# Fitting a nanobody to an archaeal FeMo cofactor biosynthesis protein

How do you cover a surface where greasy side chains sit right beside charged ones? This site on an archaeal dinitrogenase iron-molybdenum cofactor biosynthesis protein spans strands, a proline-containing loop and a helical face, and a binder has to bury the hydrocarbon without stranding the polar groups. All structures and binding effects here are computed, so however plausible, they remain unmeasured.

Target sequence: MKKIAFPVNDQKGIDGTISGHFGAAKYFFLVDVDEQSRDVKDQSFIDNPPHSLGGCMMPVRLLAENGANMLVVGGIGMRPLMGFRQAGITVMHNSNPDVTIGALVKDLDKLPIIDQSTCGGH

Starting nanobody: EVQLVESGGGVVQPGGSLRLSCAASGSTSRLQTSAWYRQAPGKQRELVALIHGERLTFSADSVKGRFTISRVNAKDTVYLQMNSLRPEDTALYYCYMSFLRGGLRFKYWGQGTLVTVSS

The two are predicted to dock like this:
């Protein structure tokens, strides 16, 4: 069982698309996926409360507290990326803003992992 | 519909303390996130403190060590304990809550309670 997080600006669920900016998203959509069958076993939303300054690590803490294993983003800065890695959350890249979350779940193994061995972009 | 009722604002001298409270009424829902924001004249609204679920908390650097957010057990009530108040803490303080109902998130704001810190 894996719990996958998607940044979203609406609550359309699997029919929605991810937000282009993970930190400014209004919600995180969490999907529980069976690792072998890729069946969706559960889904829920987490509020991403508005923050204007200095809050870039709050989403890392929120997703870790809610048991997220993976995060799919259109883009992410180095500081939150490092935070997710330290929390054991795998960050994957989606380059197509029009793809639905349902389609992303079905093709999860095709998404590249954003992986850095060192802290490069300080 | 859910309504947030804030209380505890007022006028206090520098170094004093206030305790803000916010209670939700009107609906049975699962409270997920509570927060306090503030807005001083001529400034943008800023997050002051947040509690997610029962125990995950966050505070702005400007108030760390002075302000403490808490939630009373499974109640829909949140508090902000403000100690060592400074004139720069003068602002309208807003309660924010988000609830889970039927799998969806609903976000609510209070009307604000004024805190004035002056000699």
């Amino acid at each position: 069982m894996k719990k996958i997080a998607f940044p979203v600006n609406d609550q359309k669920g699997i029919d929605g698309t991810i937000s282009g900016h993970f930190g400014a998203a209004k919600y995180f959509f969490l999907v529980d996926v069976d690792e072998q069958s890729r069946d969706v076993k559960d889904q829920s939303f987490i509020d991403n409360p508005p923050h204007s300054l200095g809050g870039c690590m709050m989403p890392v803490r929120l997703l870790a507290e809610n048991g997220a294993n993976m995060l799919v983003v259109g883009g992410i800065g180095m500081r939150p990326l490092m935070g997710f890695r330290q929390a054991g959350i795998t960050v994957m890249h989606n380059s197509n803003p029009d793809v639905t979350i349902g389609a992303l779940v079905k093709d999860l193994d095709k998404l590249p992992i954003i992986d850095q061995s060192t802290c490069g972009g300080h | 519909e859910v309504q947030l009722v804030e209380s505890g604002g007022g006028v206090v001298q520098p170094g004093g303390s206030l305790r803000l409270s916010c209670a939700a009424s009107g609906s049975t829902s699962r409270l997920q996130t509570s927060a306090w924001y503030r807005q001083a004249p001529g400034k943008q609204r800023e997050l002051v403190a947040l509690i997610h679920g029962e125990r995950l908390t966050f505070s702005a650097d400007s108030v760390k060590g002075r302000f403490t957010i808490s939630r009373v057990n499974a109640k829909d009530t949140v508090y902000l304990q403000m100690n060592s108040l400074r004139p720069e803490d003068t602002a309208l303080y807003y309660c924010y809550m988000s609830f889970l109902r039927g799998g969806l998130r609903f976000k609510y704001w209070g009307q604000g309670t004024l805190v004035t810190v002056s000699s």

Numbering is sequential along each chain, not an antibody scheme. In the starting model, the binder's CDR1 lies over target Ile46 to Pro49, CDR2 meets the helix from Arg61 to Asn66, and CDR3 reaches Gln11, Tyr27 and the stretch from Phe45 to Pro50. Each variant is built on and compared with the best design so far, called the parent.

## 1. Thr33Pro

Thr33Pro, in CDR1, is predicted to be severely damaging. The parent's threonine rests against target Pro49, whereas the variant has no reliable docking position. Proline removes both a hydroxyl and a backbone NH while restricting the loop's shape, and any of these could matter.

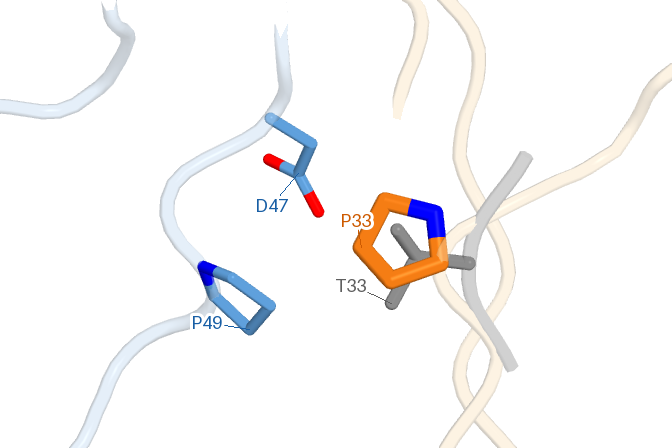
Thr33Pro overlaid on the parent's pose, with the old side chain gray, the new one orange, and target Asp47 and Pro49 blue. Only one of the repeated predictions is pictured each time, with dashes for its possible hydrogen bonds; a bond that most other predictions lack is treated as absent in the text.

## 2. Phe58Met

With Phe58Met in CDR2, the design ranks higher. Phenylalanine only grazes target Arg61, but methionine packs against both Arg61 and the target's own Met58. A flexible hydrophobic chain probably settles against this helix more easily than a rigid ring. This variant becomes the parent.

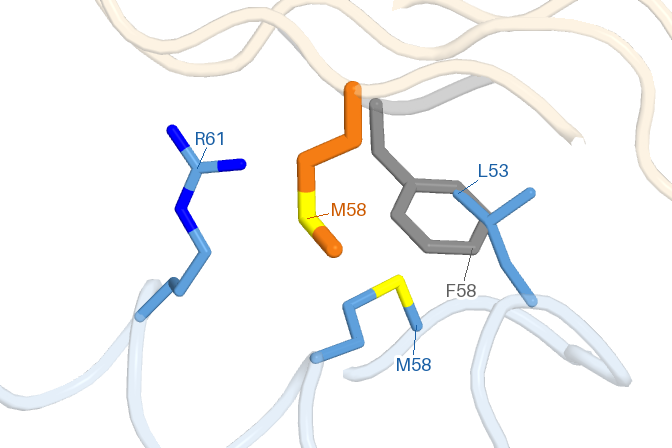
Phe58Met with target Leu53, Met58 and Arg61.

## 3. Ser98Thr

The predicted effect of Ser98Thr, in CDR3, is strongly negative. Serine sits against target Asp47, and with threonine the complex cannot be modelled convincingly. The hydroxyl survives the change, so the extra methyl group may crowd the site or disturb the local backbone.

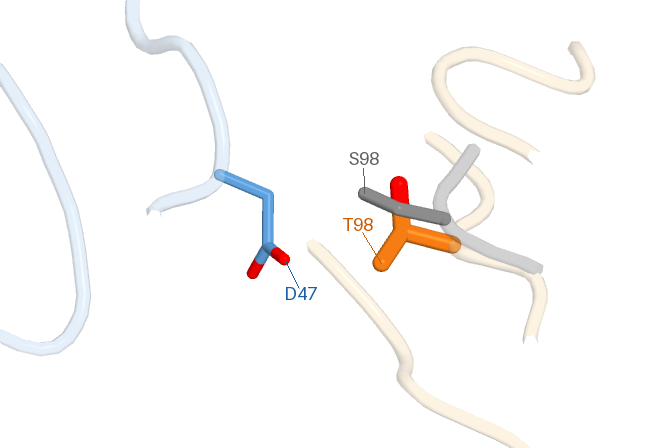
Ser98Thr beside target Asp47.

## 4. Leu56Ile, Met58Val and Tyr96Gln

Combining Leu56Ile, Met58Val and Tyr96Gln gives what is expected to be a much weaker binder. In the parent, binder Leu56 and Met58 cover the target helix, while Tyr96 hydrogen-bonds to target Asp47 and lies against Pro49 and Pro50. The variant finds no dependable fit. Both patches change at once, so the blame cannot be assigned.

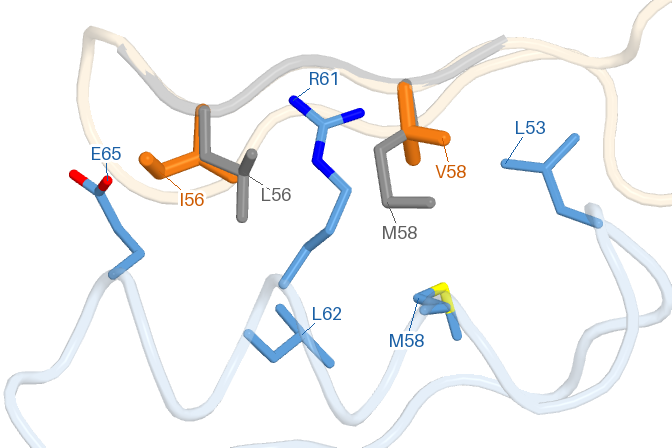
Leu56Ile and Met58Val overlaid on the parent's pose, with target Leu53, Met58, Arg61, Leu62 and Glu65.

## 5. Leu104Thr and Lys107Met

Leu104Thr with Lys107Met, both in CDR3, ranks far lower. The parent's leucine contacts target Gln11. Its lysine leans on Tyr27, hydrogen-bonds to the Lys26 backbone and forms a salt bridge with Asp47. Methionine cannot make those polar bonds and threonine offers less hydrocarbon, but without a trustworthy model of the complex, either could be responsible.

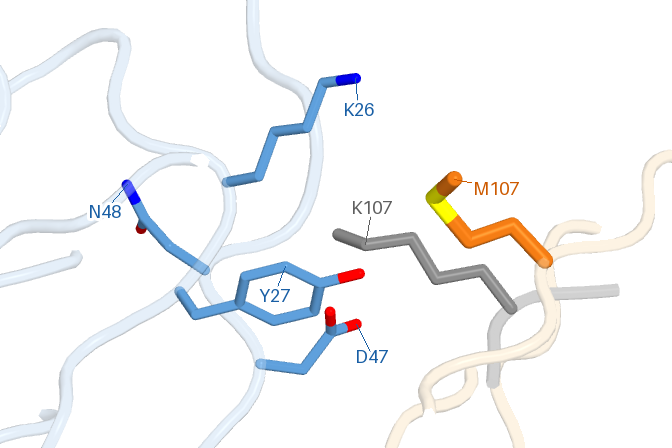
Lys107Met with target Lys26, Tyr27, Asp47 and Asn48.

## 6. Leu56Tyr, Gly103Lys and Leu104Asp

Together, Leu56Tyr, Gly103Lys and Leu104Asp are predicted to be highly damaging. A ring replaces the leucine lying on target Arg61, Leu62 and Glu65, and charges appear where CDR3 brushes Phe45 and meets Gln11. No clear binding mode emerges, and this variant alone cannot separate bulk from charge.

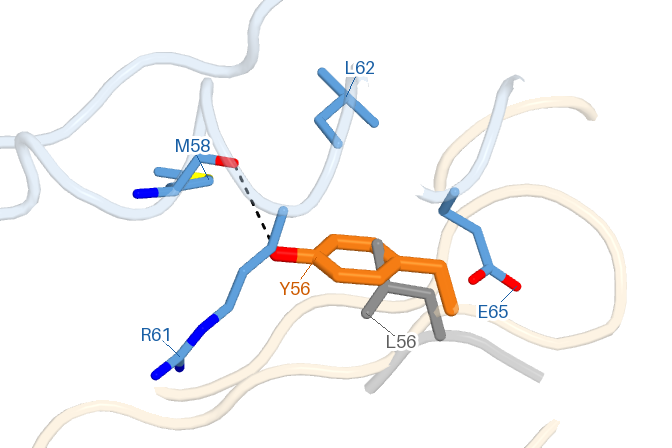
Leu56Tyr with target Met58, Arg61, Leu62 and Glu65.

## 7. Leu56Tyr

Leu56Tyr by itself also ranks far below the parent. Leucine fits against target Leu62 and the hydrocarbon stems of Arg61 and Glu65, whereas tyrosine leaves the docking uncertain, perhaps because its long, flat ring is the wrong shape. This change is enough to explain the previous result, which therefore says little about the two CDR3 changes.

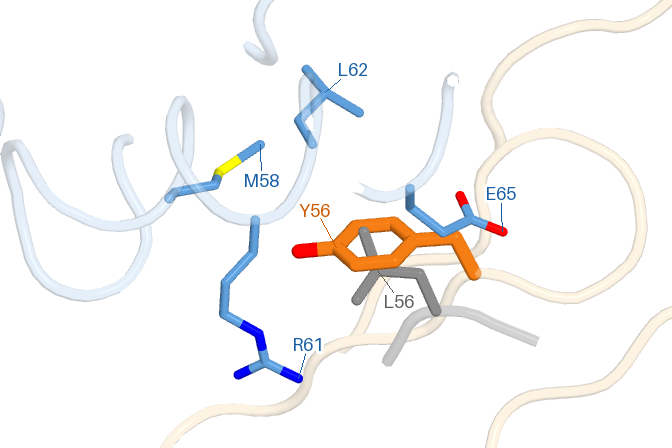
Leu56Tyr as a single change, near target Met58, Arg61, Leu62 and Glu65.

## 8. Ser98Lys and Lys107Glu

For Ser98Lys plus Lys107Glu, the predicted effect is sharply negative. Both original residues contact target Asp47, and the variant has no credible placement. Glutamate could repel that aspartate, while lysine at 98, despite its complementary charge, may be too large for the space serine occupies.

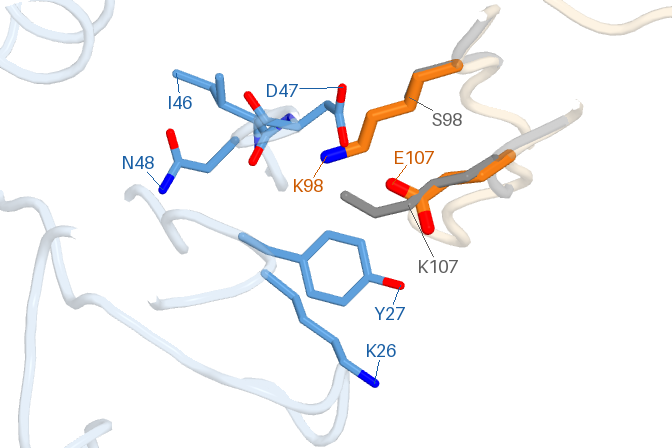
Ser98Lys and Lys107Glu overlaid on the parent's pose, with target Lys26, Tyr27, Ile46, Asp47 and Asn48.

## 9. Leu56Tyr, Gly103Glu and Leu104Phe

The variant carrying Leu56Tyr, Gly103Glu and Leu104Phe is expected to be a far weaker binder. The parent's contacts with the target helix, Phe45 and Gln11 give way to an unresolved complex. Since Leu56Tyr does this alone, we cannot judge the other two changes here.

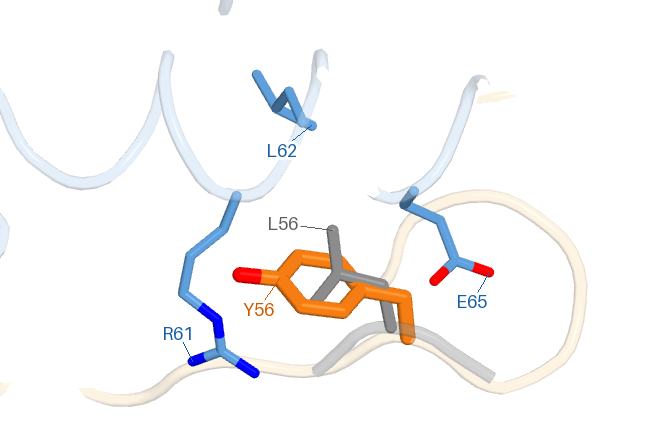
Leu56Tyr overlaid on the parent's pose, with target Arg61, Leu62 and Glu65.

## 10. Tyr96Ala

Tyr96Ala, in CDR3, is predicted to be very damaging. Tyrosine hydrogen-bonds to target Asp47 while its ring covers Pro49 and Pro50, and aromatic faces are good partners for proline. Alanine can supply neither the bond nor the ring, which plausibly explains why no reliable complex is found.

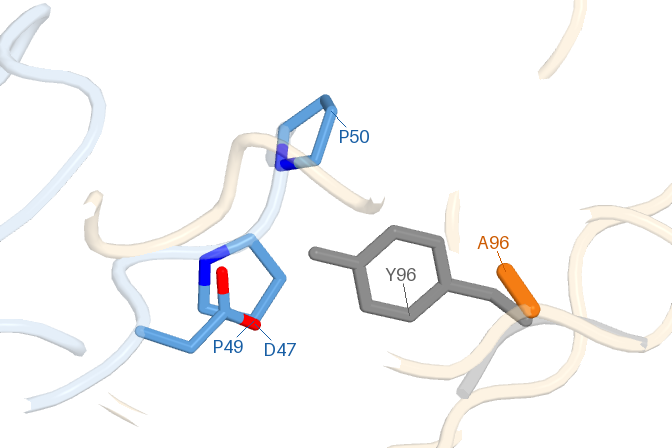
Tyr96Ala overlaid on the parent's pose, with target Asp47, Pro49 and Pro50.

## 11. Leu50His, Gly103Glu and Leu104Phe

Leu50His, Gly103Glu and Leu104Phe together rank much lower. Binder Leu50, in CDR2, spans target Pro49 and Met58, a nonpolar spot that may suit histidine poorly. However, the changes beside target Phe45 and Gln11 are still untested on their own, and the variant docks too uncertainly to identify a cause.

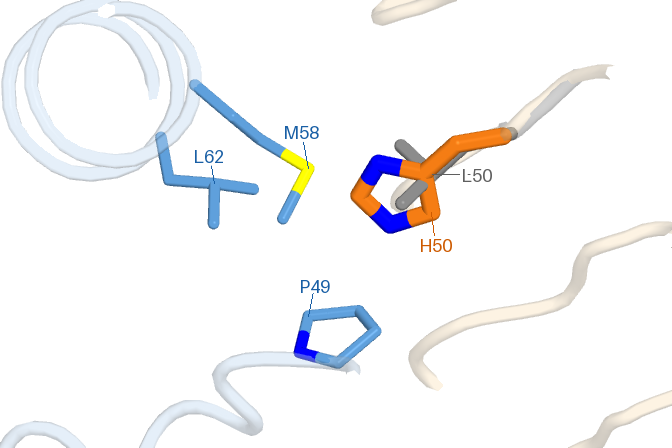
Leu50His overlaid on the parent's pose, with target Pro49, Met58 and Leu62.

## 12. His52Phe and Leu56Gly

Pairing His52Phe with Leu56Gly in CDR2 has a large negative predicted effect. Histidine contacts target Leu62 and hydrogen-bonds to Asn66. Phenylalanine loses that bond but packs against Arg61, Leu62 and Glu65, the residues binder Leu56 used to cover, while glycine only skims Arg61 and Glu65. Binder Arg105 also picks up target Ile46. The new packing apparently cannot replace the histidine and leucine together.

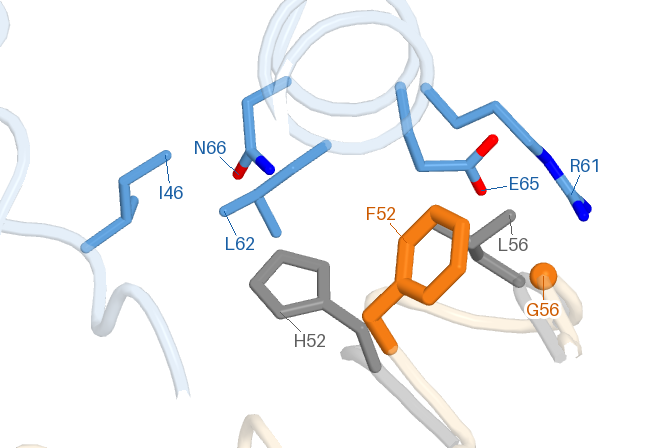
His52Phe and Leu56Gly with target Ile46, Arg61, Leu62, Glu65 and Asn66.

## 13. Leu50Tyr

Leu50Tyr is expected to give a weaker binder. Tyrosine touches the same target residues as leucine, Pro49 and Met58, so the contacts do not explain the drop. A compact aliphatic side chain may simply fit better than a polar ring.

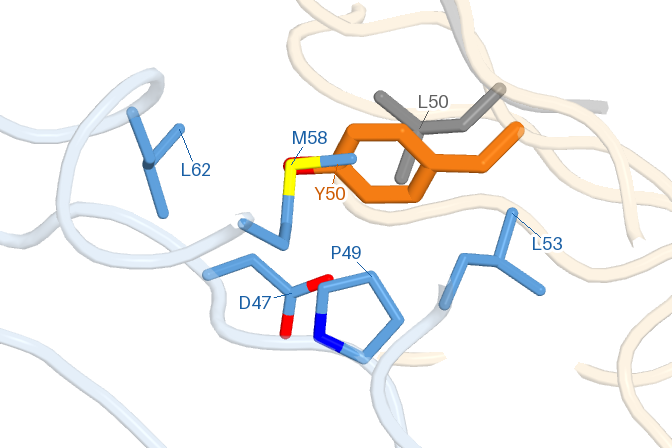
Leu50Tyr with target Asp47, Pro49, Leu53, Met58 and Leu62.

## 14. Arg105Val and Lys107Pro

Arg105Val with Lys107Pro, in CDR3, is predicted to be highly advantageous. Valine keeps arginine's backbone hydrogen bond to target Gln11 and its packing against Tyr27 and Phe45. It gives up a bond to the Phe45 backbone but adds contact with Ile46 and Asp47. Proline has no lasting target contact, so the lysine's interactions disappear, salt bridge included.

Elsewhere, binder Gln32 gains a hydrogen bond to the target's Phe45 backbone, Thr33 gains one to Asp47, and Gly103 pairs backbone to backbone with Phe45, although Tyr96 slips off Pro50. CDR3 may be seating better along the strand, but neither change can take the credit alone. The salt bridge is evidently dispensable in this setting, and both changes enter the parent.

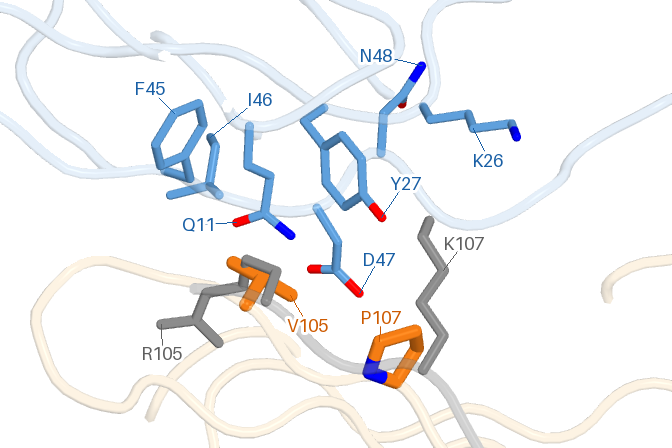
Arg105Val and Lys107Pro with target Gln11, Lys26, Tyr27, Phe45, Ile46, Asp47 and Asn48.

## 15. Leu100Phe

Leu100Phe, in CDR3, is predicted to be tolerated, with essentially no change in rank. Leucine hardly reaches target Phe45, while phenylalanine rests on Ser44. Binder Val105 loses its contact with target Tyr27, which may offset that gain. The parent keeps leucine.

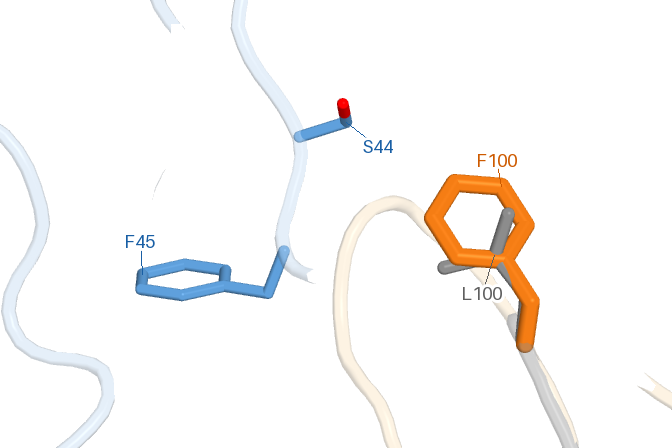
Leu100Phe with target Ser44 and Phe45.

## 16. Gln32Ile, Arg55Tyr and Val105Thr

With Gln32Ile, Arg55Tyr and Val105Thr, the design ranks far lower. Binder Gln32 hydrogen-bonds to the backbone of target Phe45 and Asp47 and lies against Ile46, whereas isoleucine just grazes Asp47. Tyrosine at 55 trades a salt bridge with target Glu65 for a glancing touch. Threonine keeps valine's contacts, and binder Tyr96 regains Pro50. The lost polar bonds are the likeliest cause, though no change is isolated.

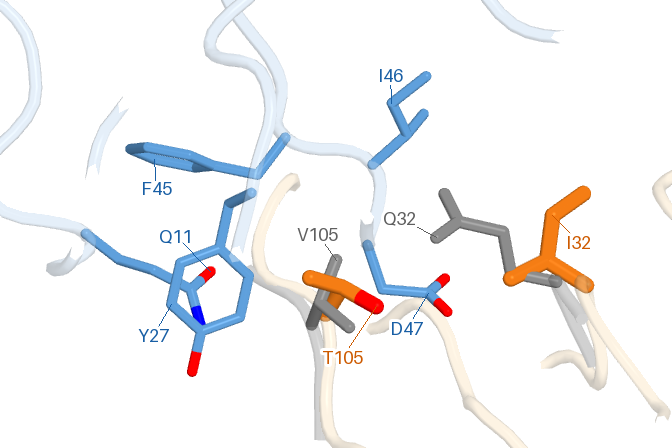
Gln32Ile and Val105Thr with target Gln11, Tyr27, Phe45, Ile46 and Asp47.

## 17. Ser29Gly, Thr57Ile and Leu104Tyr

The predicted effect of Ser29Gly, Thr57Ile and Leu104Tyr is positive. Position 29 in CDR1 has no stable target contact either way, and position 57 in CDR2 loses a faint one with Arg61. Tyrosine at 104 meets target Gln11 and Phe45, as leucine does. The gains appear elsewhere: binder Leu50 packs against target Met58, the Arg55 backbone hydrogen-bonds to Glu65, and Tyr96 again covers Pro50. This suggests a subtle reseating that cannot be traced to one change. All three are kept.

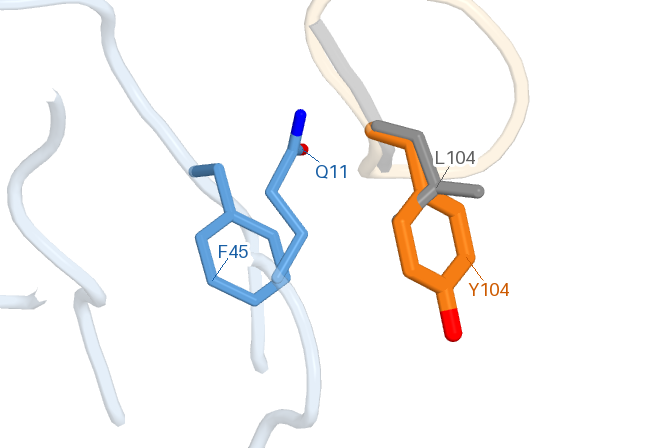
Leu104Tyr with target Gln11 and Phe45.

## What this target wants

The best design is variant 17, which carries Ser29Gly, Thr57Ile, Phe58Met, Leu104Tyr, Arg105Val and Lys107Pro. It ranks far above the starting nanobody, and its interface is modelled with confidence.

Final sequence: EVQLVESGGGVVQPGGSLRLSCAASGSTGRLQTSAWYRQAPGKQRELVALIHGERLIMSADSVKGRFTISRVNAKDTVYLQMNSLRPEDTALYYCYMSFLRGGYVFPYWGQGTLVTVSS

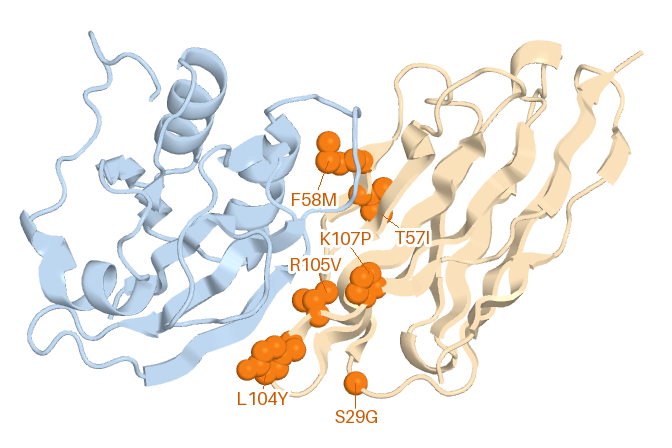
The final complex, with the target pale blue, the binder pale orange, and side chains that differ from the start as orange spheres.

Around target Asp47, the predictions favor neutral hydrogen-bond donors: binder Thr33, Tyr96 and a small Ser98, with Gln32 bonding to the strand's backbone. Target Pro49 and Pro50 are covered by the Tyr96 ring, helped at Pro50 by framework Tyr37 and Trp109. Along the strand, the favored CDR3 has Gly103 for backbone pairing, Tyr104 against target Gln11 and Phe45, a compact Val105 and a proline at 107, though its changes were only selected in combinations.

On the helix, the models prefer leucines at binder positions 50 and 56 and a flexible methionine at 58, with His52 and Arg55 providing polar partners for target Asn66 and Glu65.

The predictions argue against proline at 33, enlarging Ser98, truncating Tyr96, and tyrosine at 50 or 56. Be wary too of exchanging the polar residues at 32, 52 and 55 for more hydrophobic ones, although that evidence comes only from combined changes.